The target is an ECF subfamily RNA polymerase sigma-24 subunit from Rhodocyclales, or possibly one domain of it.

Target sequence: MPALEDQQDRLMAAVPNLRRYARALIGNRSRADDLVRDTLEYACSRTATRPCPQDIRPCLLGIMHQRYFAGGGREVSGGSPVRTSEASPVDAALQALPDEQRAILLLIVLERMTCEEVASVIGWSVASVIGSLSLGRDKLRTQLDTAARASLP

Starting binder sequence: STFQKFLVGAQDVIFGGADDDEDPFERFDTPEGLRKLAKFLMLFGKMEDAYENRDVEAFEEAFEELLEVLEDAPKKSRKKLRKAKKKVVKELQ

Computed backbone of the complex, before any changes:
């Protein structure tokens, strides 16, 4: 089937972005890789009914967002050894954010989606995405300022 | 929108290319890096608020602060950001 082969190539090309996003979101490499696998399996099972849009990357990131929260987020995903990012103050600051604020912030800042694109793929209003981003930005800034002070001799 | 295109371009200068498999936050894991990233976040918030309120003066002021934080970025990248900023200002007027 020609459409299936094209879909698989497009899915595989997006894997580096999915992995990067998942690892920043979860903070545990093993659980992040599980989420990437789950996202790809879900997307593949849907290919016979509707192929993703022209730019498949935002679509897959939206699917990953939904799968993550359907699984109860980071706090329900425990079980792996906690590999602290004590050597990464930015990662520690990101993990201090509420799950939804962290997820939306990473889609926009790390994956460079517009607020309109995020709203479209997660099913929120643009205003709600902007509000969540504003709250997440403010909390992250506060965490980074605290971390910067702690890093001074 | 022209503002969203501007933001994507600014983030590209700050974090590098989207195709990189590397952790784009890693370079900010120093005390100077933490402060710089916090400043970027504050400035993005200021520019977004200015855009929503159609406050051209506040938008341009926050943009000039952004360029100061990006003084080490290539001149070509900064020129592209100035062009993108002009498009946003035109839309606001």

All structures and outcomes described here came from a structure prediction model rather than from measurement, and real binding may differ.

The first trial applied V8A+F25M+P31S to the starting binder, which served as the working design. V8, in the binder's first helix, lay against target R112, and P31, in its second helix, met target S151. F25, in the intervening loop, rested among target V90, L94, L106 and L110. Predicted binding by the variant trailed far behind that of the working design. The model could not place it reliably. Losing the aromatic ring from a hydrophobic patch was a plausible cause, although the other substitutions may have contributed.

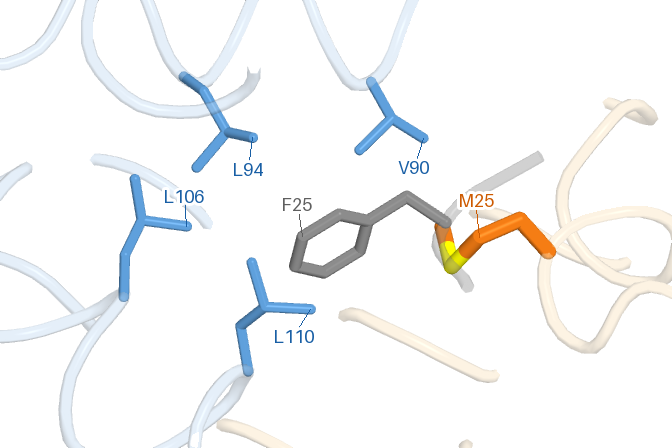
F25M is shown near target V90, L94, L106 and L110, with the variant laid onto the earlier design's pose (old side chain gray, new one orange, target residues blue). Dashes in these pictures mark polar contacts in a single prediction; the text goes by what most predictions agree on, which may be fewer bonds.

Trial 2 tested A18S+G45T. In the binder's loop, A18 touched target R112 and made a backbone hydrogen bond to target R20, while G45 in the second helix only grazed target R137. Binding was evaluated for the pair, which hurt it severely in the prediction. No dependable complex emerged. Threonine may have crowded a site that glycine left open, but its effect could not be separated from that of serine.

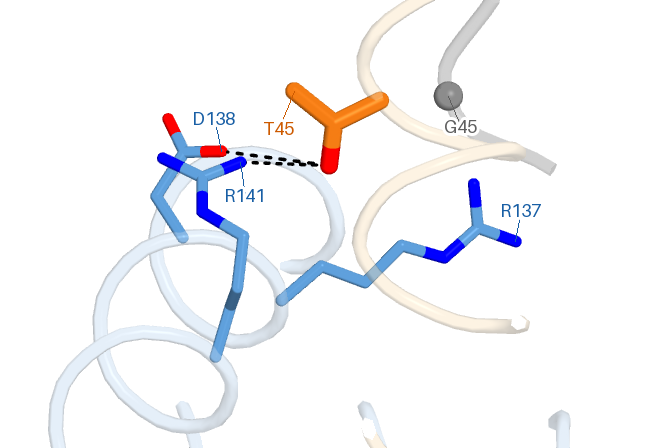
G45T is shown with target R137, D138 and R141.

Trial 3 changed two binder phenylalanines with F15Y+F25W. F15, in the first helix, lay against target V109, and F25 occupied the hydrophobic patch. The variant's predicted affinity for the target decreased sharply. Y15 still met V109, but W25 kept V90 and L94 while losing L106 and L110. Binder D29 also lost contacts with target S88 and V90, and binder D23 came near the like-charged target D91. The larger ring may have displaced the loop, though Y15 could have shared the blame.

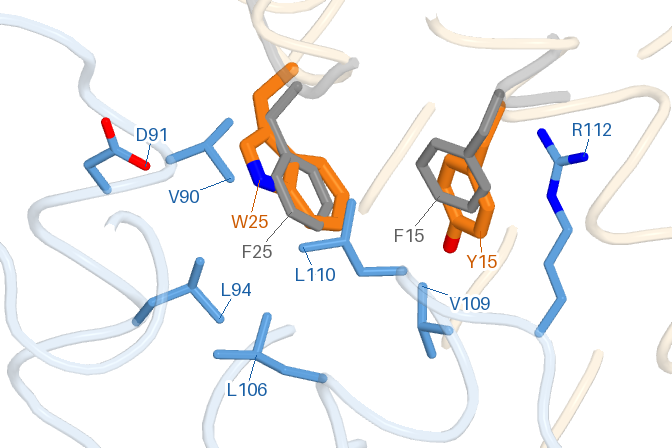
F25W and F15Y are shown with target V90, D91, L94, L106, V109, L110 and R112.

Trial 4 introduced D12E+L37V. D12, in the binder's first helix, formed a salt bridge with target R112, and L37, in the second, contacted target V90 and L144. Per the model, the pair probably lowered affinity for the target greatly. The variant had no well-defined binding position. Both substitutions preserved chemical character while altering length, which suggested that reach mattered at one or both sites.

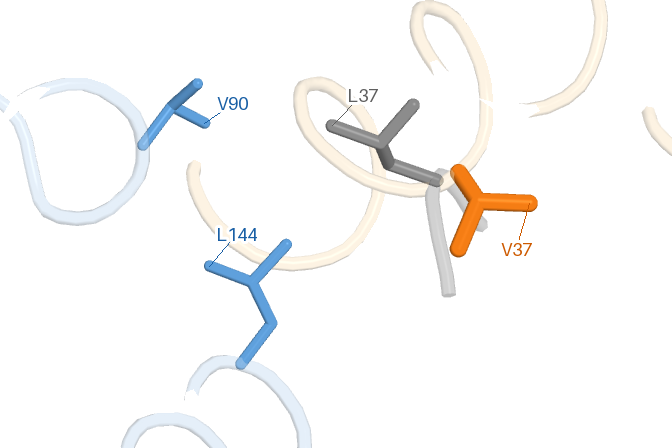
L37V is shown with target V90 and L144.

Trial 5 made the single substitution D21S, at a binder loop residue that formed a salt bridge with target R19. Set against the working design, the variant was predicted to be a roughly equivalent binder. S21 merely brushed target R20, and binder D29 lost some contact with target V90. The salt bridge therefore appeared dispensable, as ion pairs on flexible loops often are. The working design stayed unchanged.

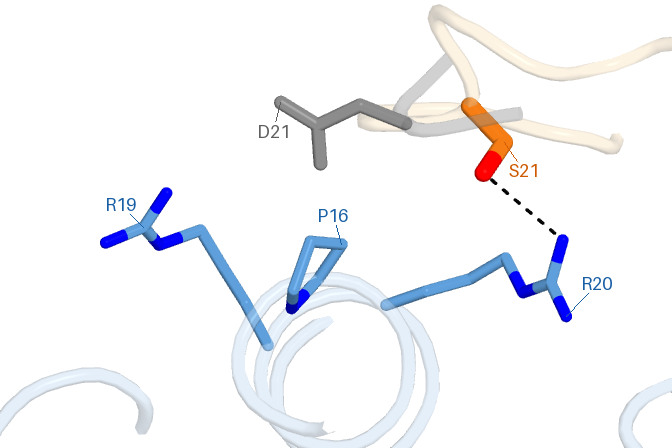
D21S is shown with target P16, R19 and R20.

Trial 6 tested F15I alone, replacing the binder ring that lay against target V109. In short, the prediction was for much worse binding. The model found no convincing arrangement of the two chains. Isoleucine is hydrophobic too, but it branches at the beta carbon, close to the backbone, and that shape may have suited the helix or the contact poorly.

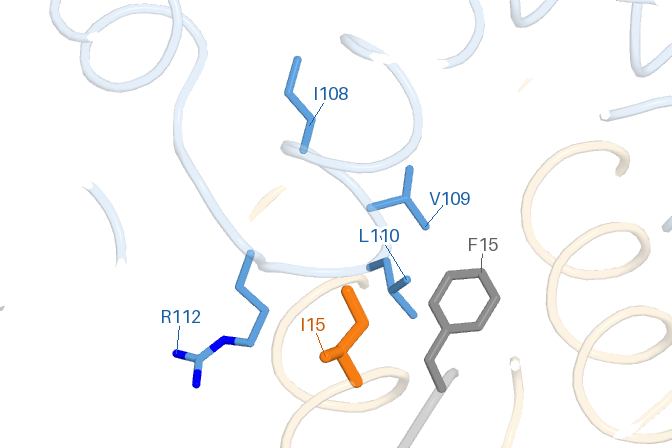
F15I is shown with target I108, V109, L110 and R112.

Trial 7 combined D19E+D29N+F44M. In the binder's loop, D19 had no consistent target contact, whereas D29 touched target S88, P89 and V90 and hydrogen-bonded to S88 and the V90 backbone. F44, in the second helix, skimmed target R137. Predicted binding by the variant surpassed that of the working design, and all three substitutions were carried forward.

N29 retained P89, V90 and the backbone hydrogen bond, though not the contacts with S88. M44 settled against R137, and E19 lightly touched target R20. Binder Q4 and L37 lost contact with target T114 and V90, respectively. A neutral amide beside hydrophobic residues, or a flexible methionine along an arginine, might have helped, but neither was tested alone.

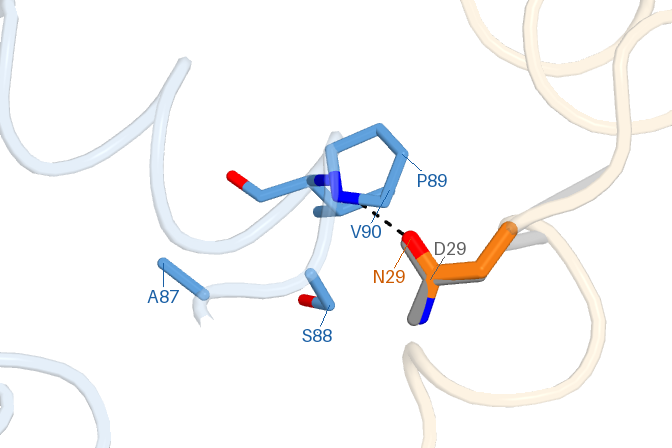
D29N is shown with target A87, S88, P89 and V90.

Trial 8 examined F28R, at a binder loop position that made only glancing contact with target V90. When binding was modelled, the substitution hurt it badly. No trustworthy complex was obtained. So slight a contact did not explain the loss; the ring may have supported the loop's shape, or a charge may have been unwelcome beside the hydrophobic patch.

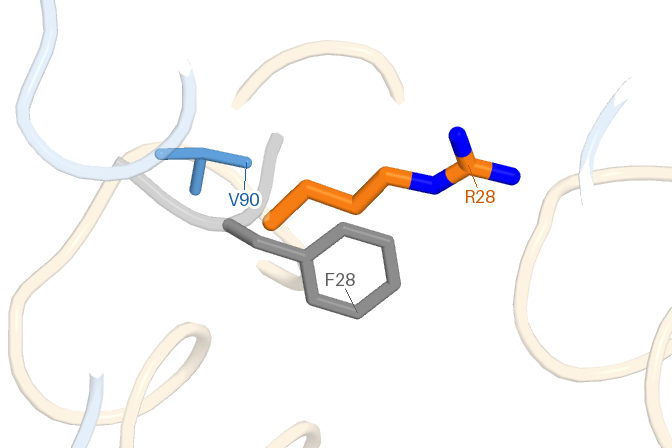
F28R is shown near target V90, with the variant laid onto the earlier design's pose.

Trial 9 paired F15L+M42E. Binder F15 lay against target V109, and M42, in the second helix, against target R141. The variant's predicted affinity for the target increased, and it became the working design. L15 and E42 kept the same partners, and binder Q4 regained target T114. Leucine branches farther from the backbone than isoleucine and favors helices, which may explain their different fates. Glutamate could have complemented the positive charge of R141, although no salt bridge appeared. Either substitution might have supplied the gain.

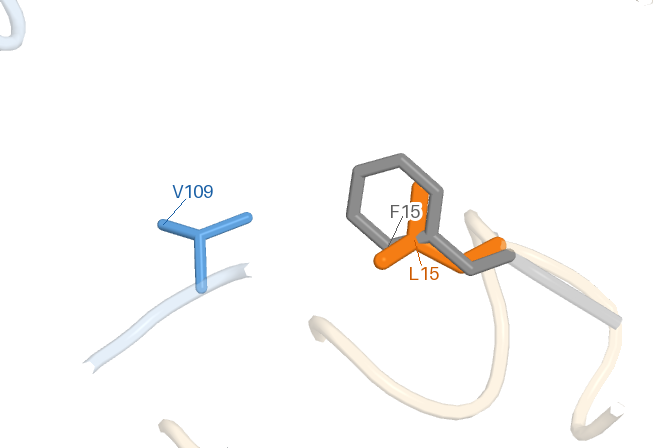
F15L is shown with target V109.

Trial 10 reversed a charge with E61K, in the binder's third helix, where E61 had no lasting contact with the target. According to the model, this probably did little to alter affinity, and it was not retained. K61 likewise stayed clear of the target, which was the likely reason. New contacts from binder S1 to target E116 and from binder V8 to target T114 brought no evident benefit.

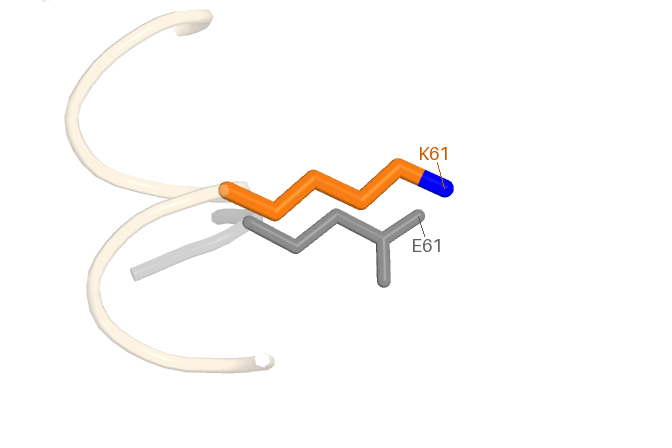
E61K is shown with no target residue close enough to be drawn.

Trial 11 tested F25Y+N29S+R35E. Binder F25 now contacted target V90, L94 and L106, and N29 lay against target P89 and V90, hydrogen-bonding to the latter's backbone. R35, in the second helix, just reached target A148 and L152. Compared with the working design, the variant was predicted to be a far weaker binder. Its position on the target was unresolved. A hydroxyl in the hydrophobic patch or a shorter side chain at position 29 could have been responsible, as could the charge reversal.

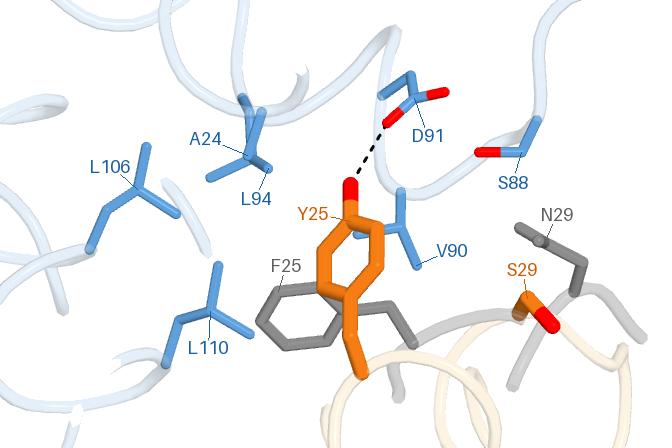
F25Y and N29S are shown with target A24, S88, V90, D91, L94, L106 and L110.

Trial 12 applied Q11N+N29F. Q11, in the binder's first helix, touched target I108 and V109 and hydrogen-bonded to the I108 backbone, while N29 made its backbone bond to target V90. The forecast, briefly, was much worse binding. The model could not settle on a bound structure. A phenylalanine side chain cannot replace an amide's hydrogen bonds, but this trial alone could not apportion the loss.

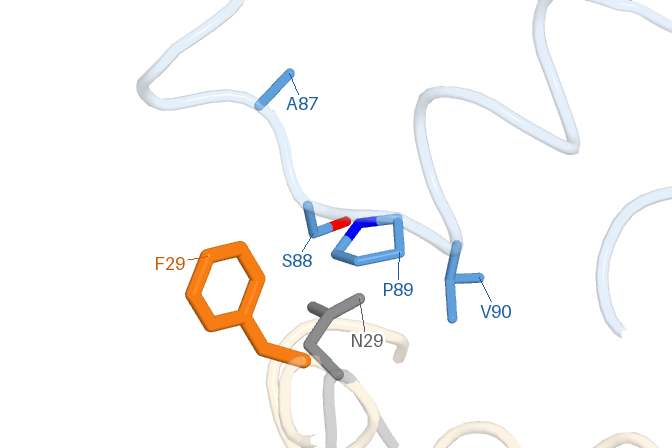
N29F is shown with target A87, S88, P89 and V90.

Trial 13 made D12W, replacing the binder aspartate that formed a salt bridge with target R112. Predicted binding by the variant fell short of that of the working design. W12 lay against R112, and binder S1, V8 and F25 gained contacts with target E116, T114 and L110, respectively. These apparently did not repay the lost charge pair, so this salt bridge seemed more valuable than the one removed by D21S.

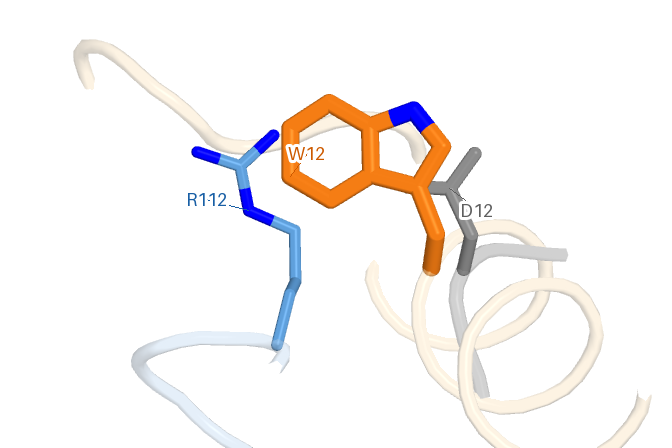
D12W is shown with target R112.

Trial 14 combined D21E+A38Y+G45D. Binder D21 by then only brushed target R20, A38 in the second helix sat against target L144, and G45 grazed target R137. Binding was computed for the combination, which hurt it. E21 remained marginal, Y38 contacted target R141 and D145 instead of L144, and D45 formed salt bridges with R137 and R141. The new ion pairs did not secure a gain, perhaps because larger side chains at positions 38 and 45 disturbed the close approach of the helix.

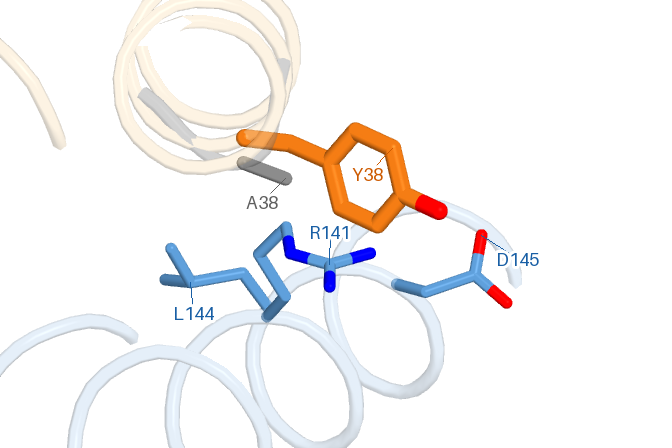
A38Y is shown with target R141, L144 and D145.

Trial 15 tested L41E+E48D in the binder's second helix. L41 lay against target R137, L140 and R141, and E48 formed a salt bridge with R137. The variant's expected affinity for the target decreased. E41 bridged to R137 and still touched L140 and R141, but the shorter D48 lost steady contact. Binder Q11 gained a hydrogen bond to R137, and binder A38 met target D145. In effect one salt bridge had replaced another, probably at the cost of putting a charge beside hydrophobic L140.

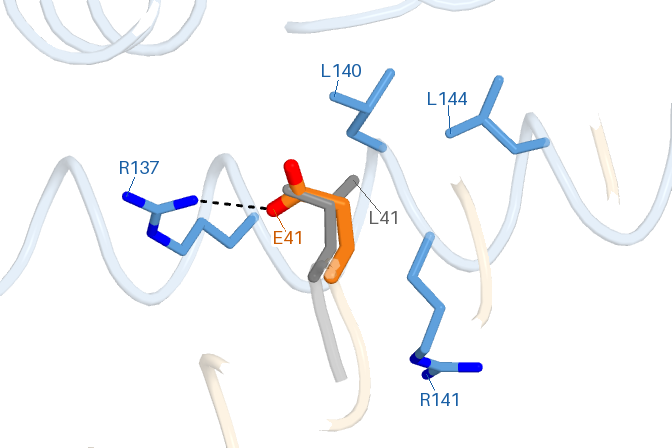
L41E is shown with target R137, L140, R141 and L144.

Trial 16 introduced Q11V+F25Y+A38W. Binder Q11 hydrogen-bonded to the backbone of target I108, F25 occupied the hydrophobic patch, and A38 faced target L144. The model indicated that affinity probably fell steeply. It offered no credible placement for the variant. Each substitution had a possible cost: valine lacked the amide, tyrosine added a polar group, and tryptophan demanded much more room than alanine.

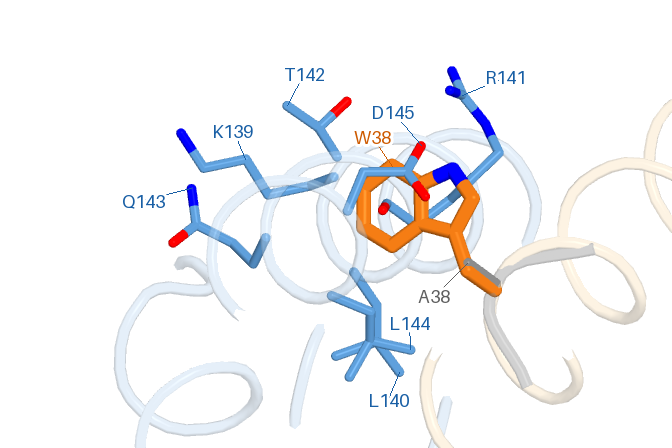
A38W is shown near target residues K139 through D145, with the variant laid onto the earlier design's pose.

Trial 17 tested Q11N alone, shortening the binder side chain that touched target I108 and V109 and bonded to the I108 backbone. Set against the working design, the variant was predicted to be a stronger binder, and it was carried forward. N11 kept the hydrogen bond and the V109 contact. Binder V8 gained target T114, and binder L15 gained target L110 and R112, suggesting that the shorter amide let the first helix sit closer. The result also pointed to N29F as the likely cause of the loss in trial 12.

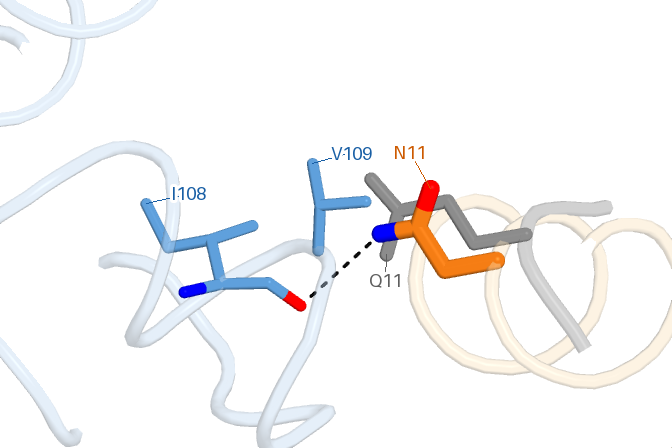
Q11N is shown with target I108 and V109.

Trial 18 applied N11M+D20Y+L34W. Binder N11 held the hydrogen bond to target I108, D20 in the loop lightly touched target R20, and L34 in the second helix nestled against target P89, A147 and A148. In brief, much worse binding was predicted. The complex could not be modelled with confidence. Loss of the amide and crowding at position 34 were both plausible causes, and D20Y could not be excluded.

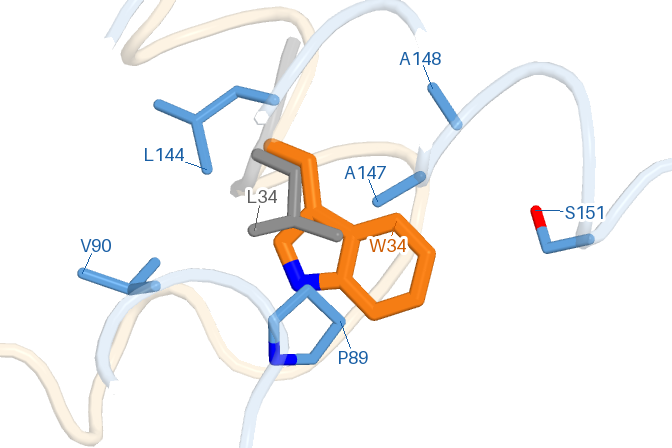
L34W is shown with target P89, V90, L144, A147, A148 and S151.

The best design overall was therefore that of trial 17, carrying Q11N+F15L+D19E+D29N+M42E+F44M. It was predicted to bind far better than the starting binder, with a confidently modelled interface.

Final binder sequence: STFQKFLVGANDVILGGAEDDEDPFERFNTPEGLRKLAKFLELMGKMEDAYENRDVEAFEEAFEELLEVLEDAPKKSRKKLRKAKKKVVKELQ

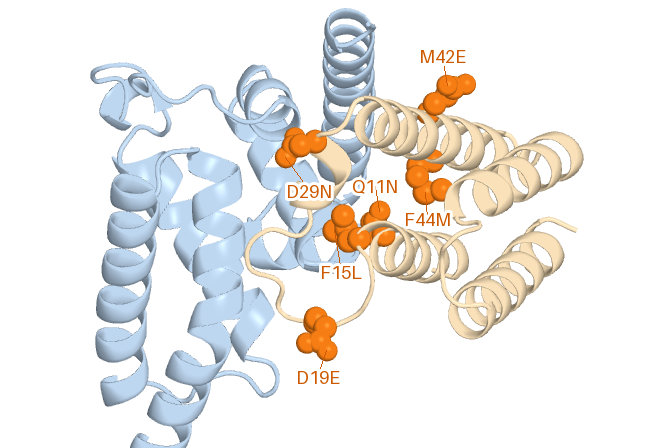
The whole final complex is shown with the target pale blue, the binder pale orange and the side chains that differ from the start as orange spheres.

For this target, the predictions favored closely fitted hydrophobic side chains supported by a few polar contacts. In the binder's first helix, they favored a short amide at position 11 for the backbone of target I108, aspartate at 12 for target R112, and leucine at 15 against target V109 and L110. Binder Q4 and V8 extended this surface toward target T114 to E116. In the loop, the favored design kept phenylalanine at 25 for target V90, L94, L106 and L110, phenylalanine at 28, and asparagine at 29 beside target S88 to V90. In the second helix, it had leucines at 34, 37 and 41 and alanine at 38 along the target surface from L140 to A148, with glutamates at 42 and 48 facing target R141 and R137.

The clearest things to avoid, each predicted to weaken binding on its own, were isoleucine at binder position 15, arginine at 28 and tryptophan at 12. Replacing F25, adding bulk at 29, 34, 38 or 45, placing a charge at 41 and shortening 37 or 48 were also disfavored, though only in combinations. Positions 21 and 61 tolerated the single substitutions tried. Additional contacts or salt bridges did not by themselves ensure better predicted binding.